# Substitutions in a minibinder against a YqcC-like protein

The target, a YqcC-like domain-containing protein from Gammaproteobacteria: MALLLLAAELRAAGCGNLFAARAGQPEVLDRMQAIYSEVADQLLQLEGELRRLELWQGEAPPAEALASTEPFCVDTLTLPQWLQFIFLPRMQMMIEQEVPLPRECGIAPIAEEFFKGRGGAAELVAILEAIDQRLQRG

The starting minibinder, 66 residues long: NLDDFLSEEELIEKYEKLAKEAFEVYKKTGNYFAAFDALYKILEKFKSEEAKKLAHFMWADFVDSQ

The target site is largely helical. It offers nonpolar side chains such as Leu3, Leu10, Phe87, Met93 and Met94, the charged Arg90, and loops at Ser68 to Pro71 and Glu98 to Arg103. The starting binder has no reliably predicted position on the target.

All structures and outcomes here come from computational prediction, and none from an assay. Each step is made on the best design so far, the current lead, and compared with it. Substitutions are always in the binder.

## Step 1: Phe57 to leucine

Changing phenylalanine 57 to leucine leaves the ranking about the same. This helix 3 side chain stays nonpolar but loses its ring. Neither version docks convincingly, so there are no contacts to interpret, and the starting design remains the current lead.

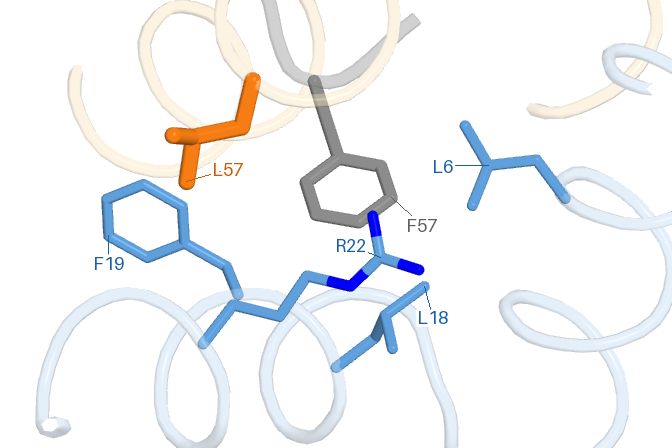
Phe57 to leucine, with the old side chain in gray, the new one in orange, and target Leu6, Leu18, Phe19 and Arg22 in blue. Dashes in these pictures mark polar contacts in a single prediction; only those that persist from model to model count as bonds in the text.

## Step 2: Glu16 to arginine

Glutamate 16 to arginine comes out about level in the prediction. Reversing this charge on helix 1 leaves the binder's placement unresolved, and the substitution is dropped.

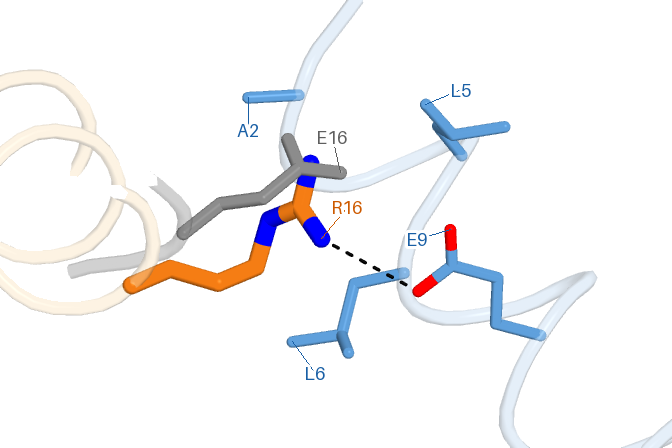
Glu16 to arginine, with the old binder laid onto the new pose, beside target Leu5, Leu6 and Glu9.

## Step 3: Thr29 to alanine, Phe57 to isoleucine

With threonine 29 to alanine and phenylalanine 57 to isoleucine, the design ranks worse. Isoleucine branches close to the backbone and may suit helix 3 less well than leucine, but the helix 1 substitution could equally be responsible. There is still no dependable complex to consult.

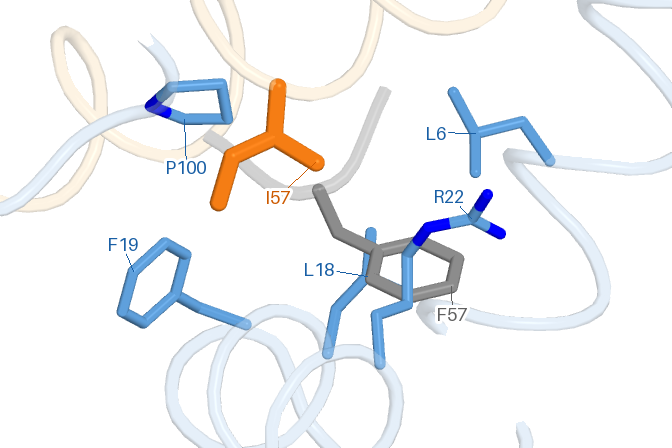
Phe57 to isoleucine, with target Leu18, Phe19, Arg22 and Pro100.

## Step 4: Tyr40 to glutamine, Glu49 to lysine

Tyrosine 40 to glutamine and glutamate 49 to lysine together increase predicted affinity. The binder now takes up a defined position, with its Gln40, on helix 2, grazing target Met93 and Gln97. Its Lys49, on helix 3, has no consistent partner on the target, though the charge reversal could act indirectly. The two effects cannot be separated, and both substitutions enter the current lead.

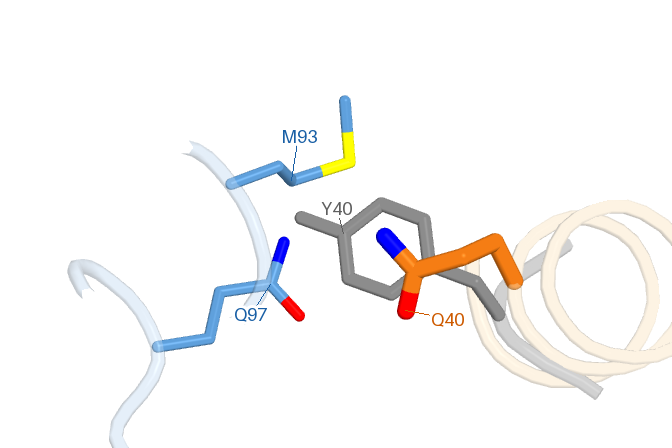
Tyr40 to glutamine, with target Met93 and Gln97.

## Step 5: Phe36 to tyrosine, Ala60 to asparagine

Phenylalanine 36 to tyrosine with alanine 60 to asparagine comes out far behind in the prediction. In the current lead, Phe36 lies against target Arg90, Met93 and Met94, and Ala60 against target Phe19 and Pro100. The variant loses its reliable placement, plausibly because both substitutions bring polar groups into mostly nonpolar contacts.

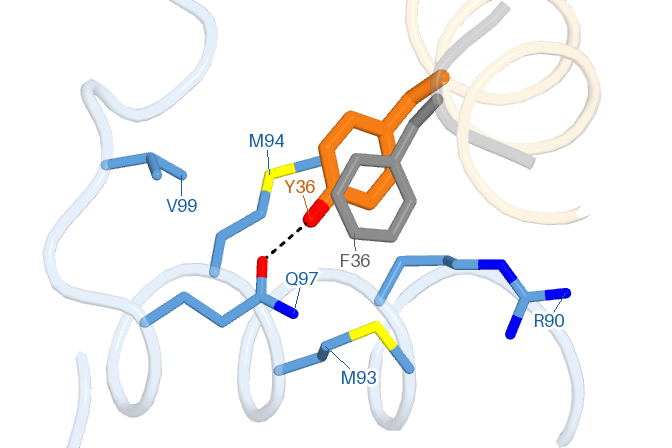
Phe36 to tyrosine, with target Arg90, Met93, Met94, Gln97 and Val99.

## Step 6: Ala34 to valine, Gln40 to lysine

Predicted affinity decreases sharply with alanine 34 to valine and glutamine 40 to lysine. Beforehand, binder Ala34 rests on target Thr69 and binder Gln40 skims target Met93 and Gln97. Afterward the docking is uncertain, so either the added bulk or the added charge on helix 2 could be the cause.

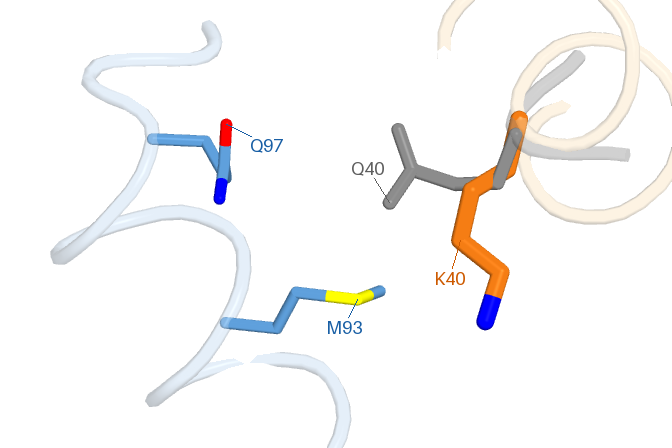
Gln40 to lysine, with target Met93 and Gln97.

## Step 7: Tyr15 to leucine

Tyrosine 15 to leucine ranks far better and becomes the current lead. Neither side chain at this helix 1 position holds a contact with the target. The binder shifts, however, bringing its Ile12 onto target Leu10 and its Leu54 onto target Leu4. Leucine may alter how the binder's own helices fit together, and so how they meet the target's leucines.

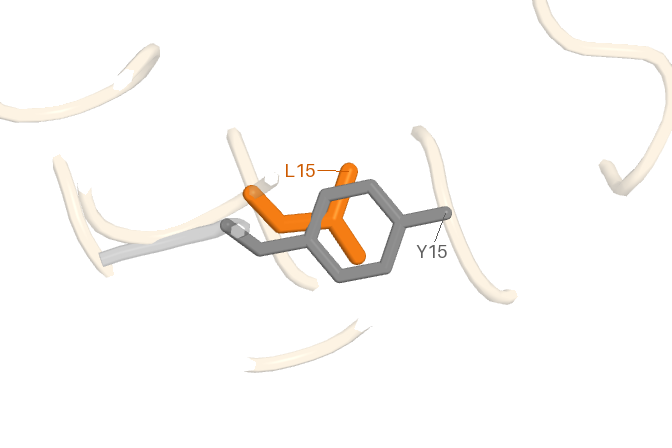
Tyr15 to leucine, with no target residue near enough to draw.

## Step 8: Asn1 to histidine, Gln40 to glutamate, His56 to phenylalanine, Asp64 to glutamate

This step combines asparagine 1 to histidine, glutamine 40 to glutamate, histidine 56 to phenylalanine and aspartate 64 to glutamate, and ranks far worse. Binder position 40 loses its hydrogen bond to target Gln97, position 56 stays against target Val99, and position 1 remains out of contact. Binder Glu64 gains a salt bridge to target Arg103, but binder Ile12 and Ala34 leave target Leu10 and Thr69. The losses appear to outweigh the gains, with no single substitution identifiable as the cause.

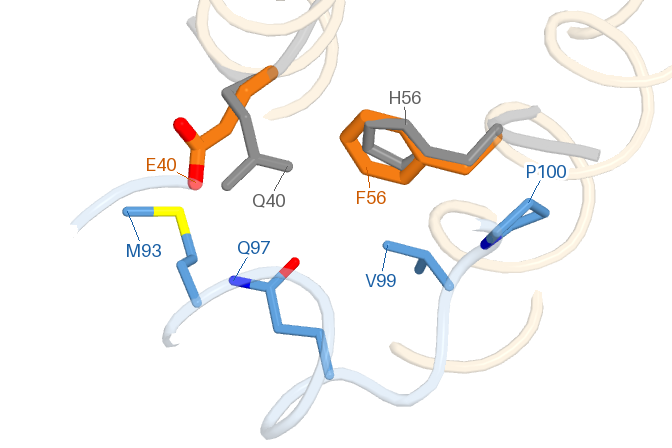
His56 to phenylalanine and Gln40 to glutamate, with target Met93, Gln97, Val99 and Pro100.

## Step 9: Gly30 to lysine, Phe36 to glutamine, Leu54 to glutamine, Ser65 to aspartate

Glycine 30 to lysine, phenylalanine 36 to glutamine, leucine 54 to glutamine and serine 65 to aspartate greatly decrease predicted affinity. Binder Gln36 keeps target Met94 but gives up Arg90 and Met93. Binder Gln54 trades nonpolar contact with target Leu3, Leu4 and Ala7 for a hydrogen bond to target Arg22. Contacts at the other two positions change little, so lost hydrophobic packing is the likeliest explanation.

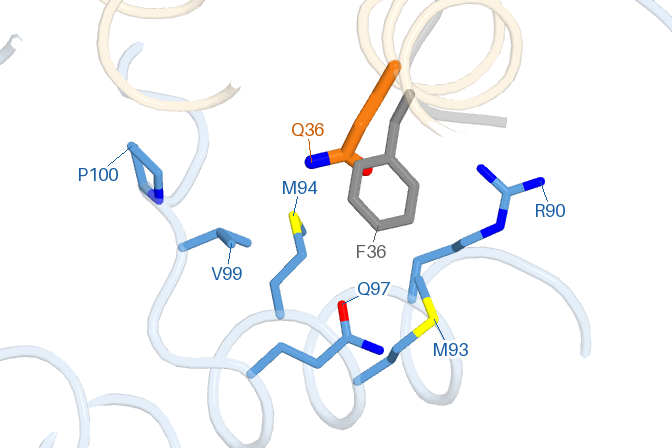
Phe36 to glutamine, with target Arg90, Met93, Met94 and Gln97.

## Step 10: Glu21 to lysine

Predicted affinity is essentially unchanged by glutamate 21 to lysine. This helix 1 position does not engage the target with either charge. Binder Phe57 picks up target Phe19 without evident benefit, and the current lead stands.

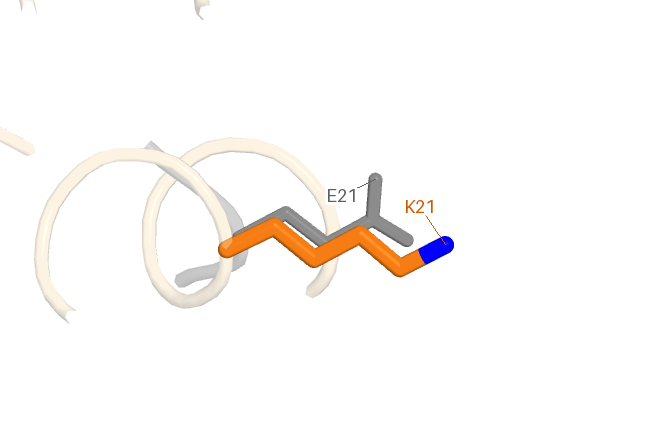
Glu21 to lysine, with no target residue within drawing range.

## Step 11: Asn1 to histidine, Ile12 to valine, Ala34 to valine, Phe36 to tryptophan

Asparagine 1 to histidine, isoleucine 12 to valine, alanine 34 to valine and phenylalanine 36 to tryptophan come out ahead in the prediction, and all four are carried forward. Binder Trp36 retains target Arg90, Met93 and Met94 and extends to Gln97, which loses its hydrogen bond with binder Gln40. The smaller Val12 keeps target Leu10 but releases Leu3, Leu6 and Ala7. Binder Val34 sits on target Thr69, and binder His1 makes no lasting contact.

The broader ring is a plausible source of the gain, though it is not tested alone. Valine's acceptance here points toward Lys40 as the problem in step 6, albeit in a different background.

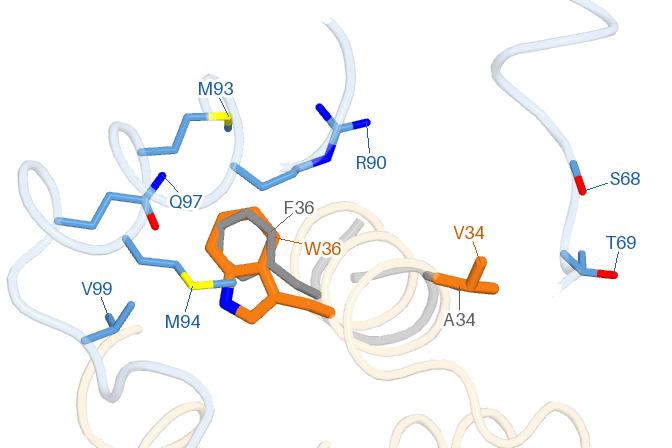
Phe36 to tryptophan and Ala34 to valine, with target Thr69, Arg90, Met93, Met94 and Gln97.

## Step 12: Glu8 to lysine, Val34 to glutamine, Phe57 to tryptophan, Ala60 to arginine

The design carrying glutamate 8 to lysine, valine 34 to glutamine, phenylalanine 57 to tryptophan and alanine 60 to arginine ranks far worse. Binder positions 8 and 34 keep their partners. Binder Trp57 stays on target Pro100 but exchanges Leu18 for Phe19, Ala20, Ala23 and Met32. Binder Arg60 hydrogen-bonds to the backbone of target Leu101, yet brings its positive charge close to target Arg103. Repulsion there, or crowding by the larger side chains, may outweigh the added contacts.

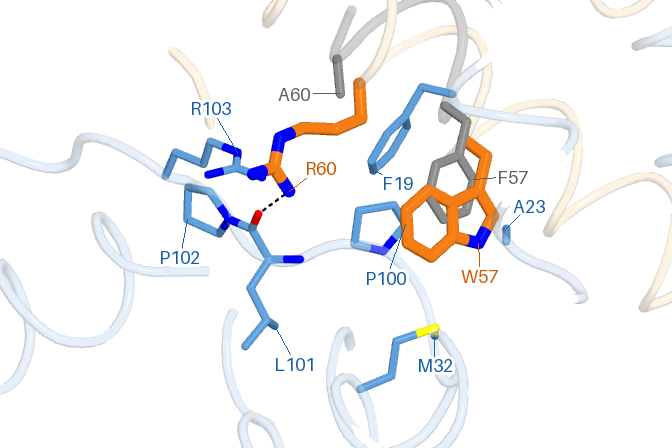
Phe57 to tryptophan and Ala60 to arginine, with target Phe19, Met32, Pro100, Leu101 and Arg103.

## Step 13: Asn31 to threonine

Asparagine 31 to threonine puts the design far behind in the prediction. From a binder loop, Asn31 hydrogen-bonds to the backbone of target Thr69 and Glu70, while the shorter threonine finds no stable partner. The binder shifts, its Tyr32 moving from target Met94 to Arg103 and its Phe33 leaving target Arg90 and Met91. This lone substitution suggests that the amide anchors the neighboring aromatic rings in place.

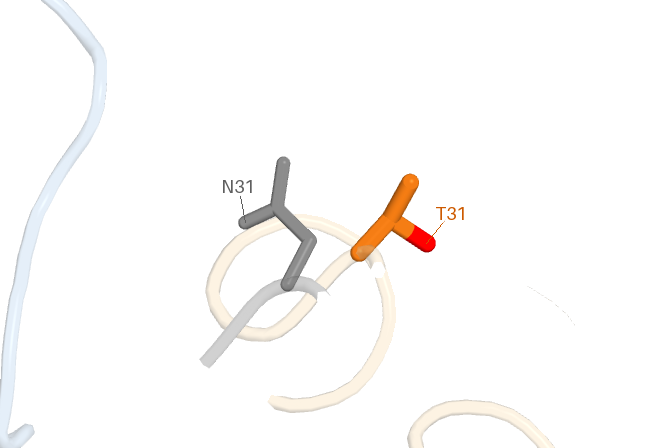
Asn31 to threonine, with the old binder laid onto the new pose and no target residue close enough to draw.

## Step 14: Glu8 to arginine, Ser48 to methionine, Ala51 to phenylalanine, Leu54 to valine

Glutamate 8 to arginine, serine 48 to methionine, alanine 51 to phenylalanine and leucine 54 to valine bring a large decrease in predicted affinity. Binder Arg8 and Phe51 only brush target Leu6, and binder Met48 stays out of contact. In a shifted pose, binder position 54 moves from target Leu3 to Leu10, and binder Lys53 no longer lies against target Glu98. Redistributing bulk along helix 3 may spoil its fit.

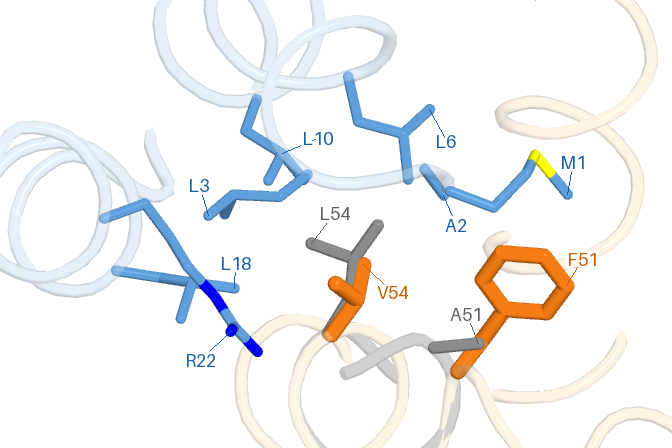
Leu54 to valine and Ala51 to phenylalanine, with target Leu3, Leu6, Leu10 and Leu18.

## Step 15: Glu9 to asparagine

Glutamate 9 to asparagine ranks alongside the current lead and is not kept. It removes only a glancing contact between binder helix 1 and target Leu6, which seems to contribute little.

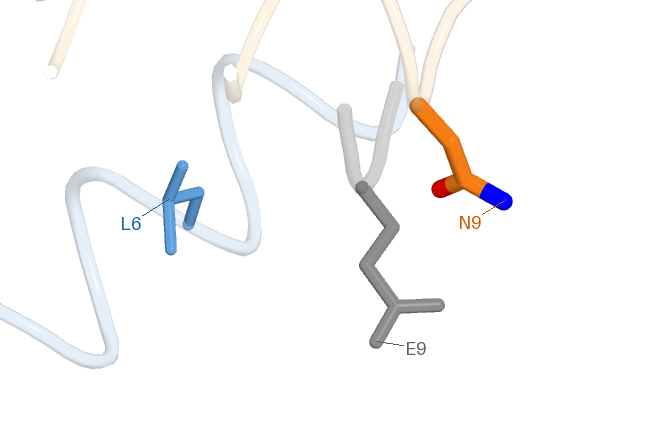
Glu9 to asparagine, with target Leu6.

## Step 16: Val12 to isoleucine, Lys14 to glutamate, Gln40 to glutamate, Lys41 to glutamate

With valine 12 to isoleucine, lysine 14 to glutamate, glutamine 40 to glutamate and lysine 41 to glutamate, predicted affinity holds roughly steady. Binder position 12 switches from target Leu10 to Leu6, one nonpolar partner for another. Binder Glu40 remains at the fringe of target Met93 and Gln97, and the other new glutamates do not engage the target, which may explain why the extra negative charge is tolerated. The current lead is retained.

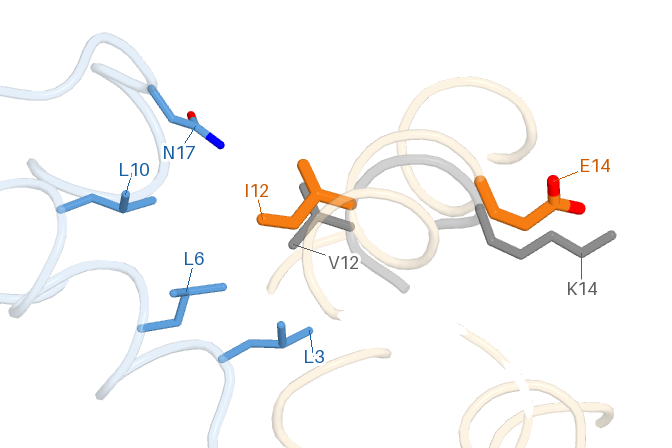
Val12 to isoleucine and Lys14 to glutamate, with target Leu3, Leu6, Leu10 and Asn17.

## Step 17: Gln40 to tyrosine, Glu50 to arginine

Glutamine 40 to tyrosine and glutamate 50 to arginine come out about even in the prediction, and neither is kept. Binder Tyr40 settles against target Met93 and Gln97, while binder Trp36 trades target Gln97 for Val99. Binder Arg50 loses glutamate's contact with target Leu4 and only skims Leu3. Gains and losses may cancel. Tyrosine's harmless return also cautions against crediting step 4 to its removal alone.

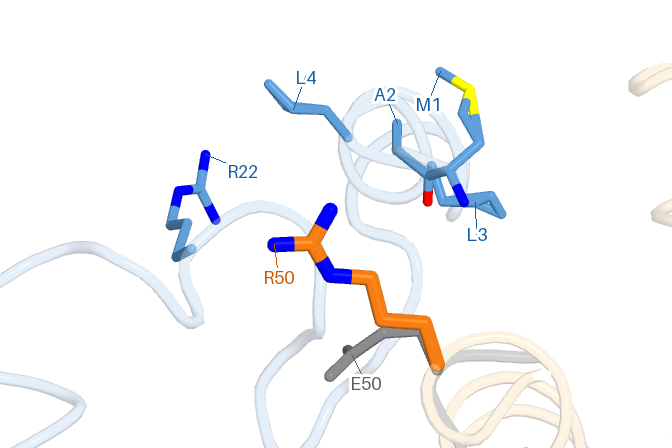
Glu50 to arginine, with target Leu3, Leu4 and Arg22.

## The final design

The best design is the one from step 11, which ranks far better than the start: HLDDFLSEEELVEKLEKLAKEAFEVYKKTGNYFVAWDALQKILEKFKSKEAKKLAHFMWADFVDSQ

It carries His1, Val12, Leu15, Val34, Trp36, Gln40 and Lys49, and its interface is predicted with confidence.

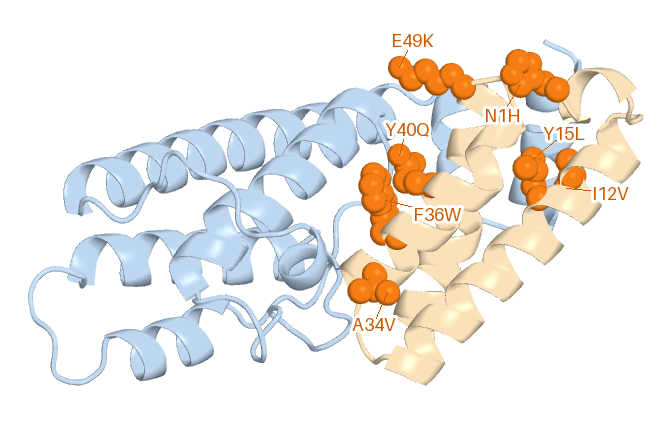
The whole final complex, with the target in pale blue, the binder in pale orange, and side chains that differ from the start as orange spheres.

## What this target wants from a binder

The predictions favor an aromatic face on binder helix 2. Trp36 covers target Arg90, Met93, Met94 and Gln97. Binder Phe33 meets target Trp82, Phe87, Arg90, Met91 and Met94, and binder Tyr32 meets target Met94 and Pro102, though neither ring is tested by substitution. Beside them, binder Asn31 supplies an amide for the target's loop backbone, and a small nonpolar residue at binder position 34 rests on target Thr69.

Around this center, the favored design uses aliphatic Leu11, Val12 and Leu54 against target Leu3 and Leu10, and Phe57 and a small Ala60 against target Pro100. Modelled salt bridges join binder Asp37 to target Arg90 and binder Lys53 to target Glu98. Leucine is strongly favored over tyrosine at binder position 15, apparently through an indirect effect, while position 40 accepts several side chains, depending on context.

The predictions most clearly disfavor threonine at binder position 31. Combined substitutions also argue, less directly, against tyrosine or glutamine at 36, glutamine or valine at 54, and larger polar residues at 60. A new hydrogen bond or salt bridge does not improve predicted affinity in the designs that give up established nonpolar packing along with it.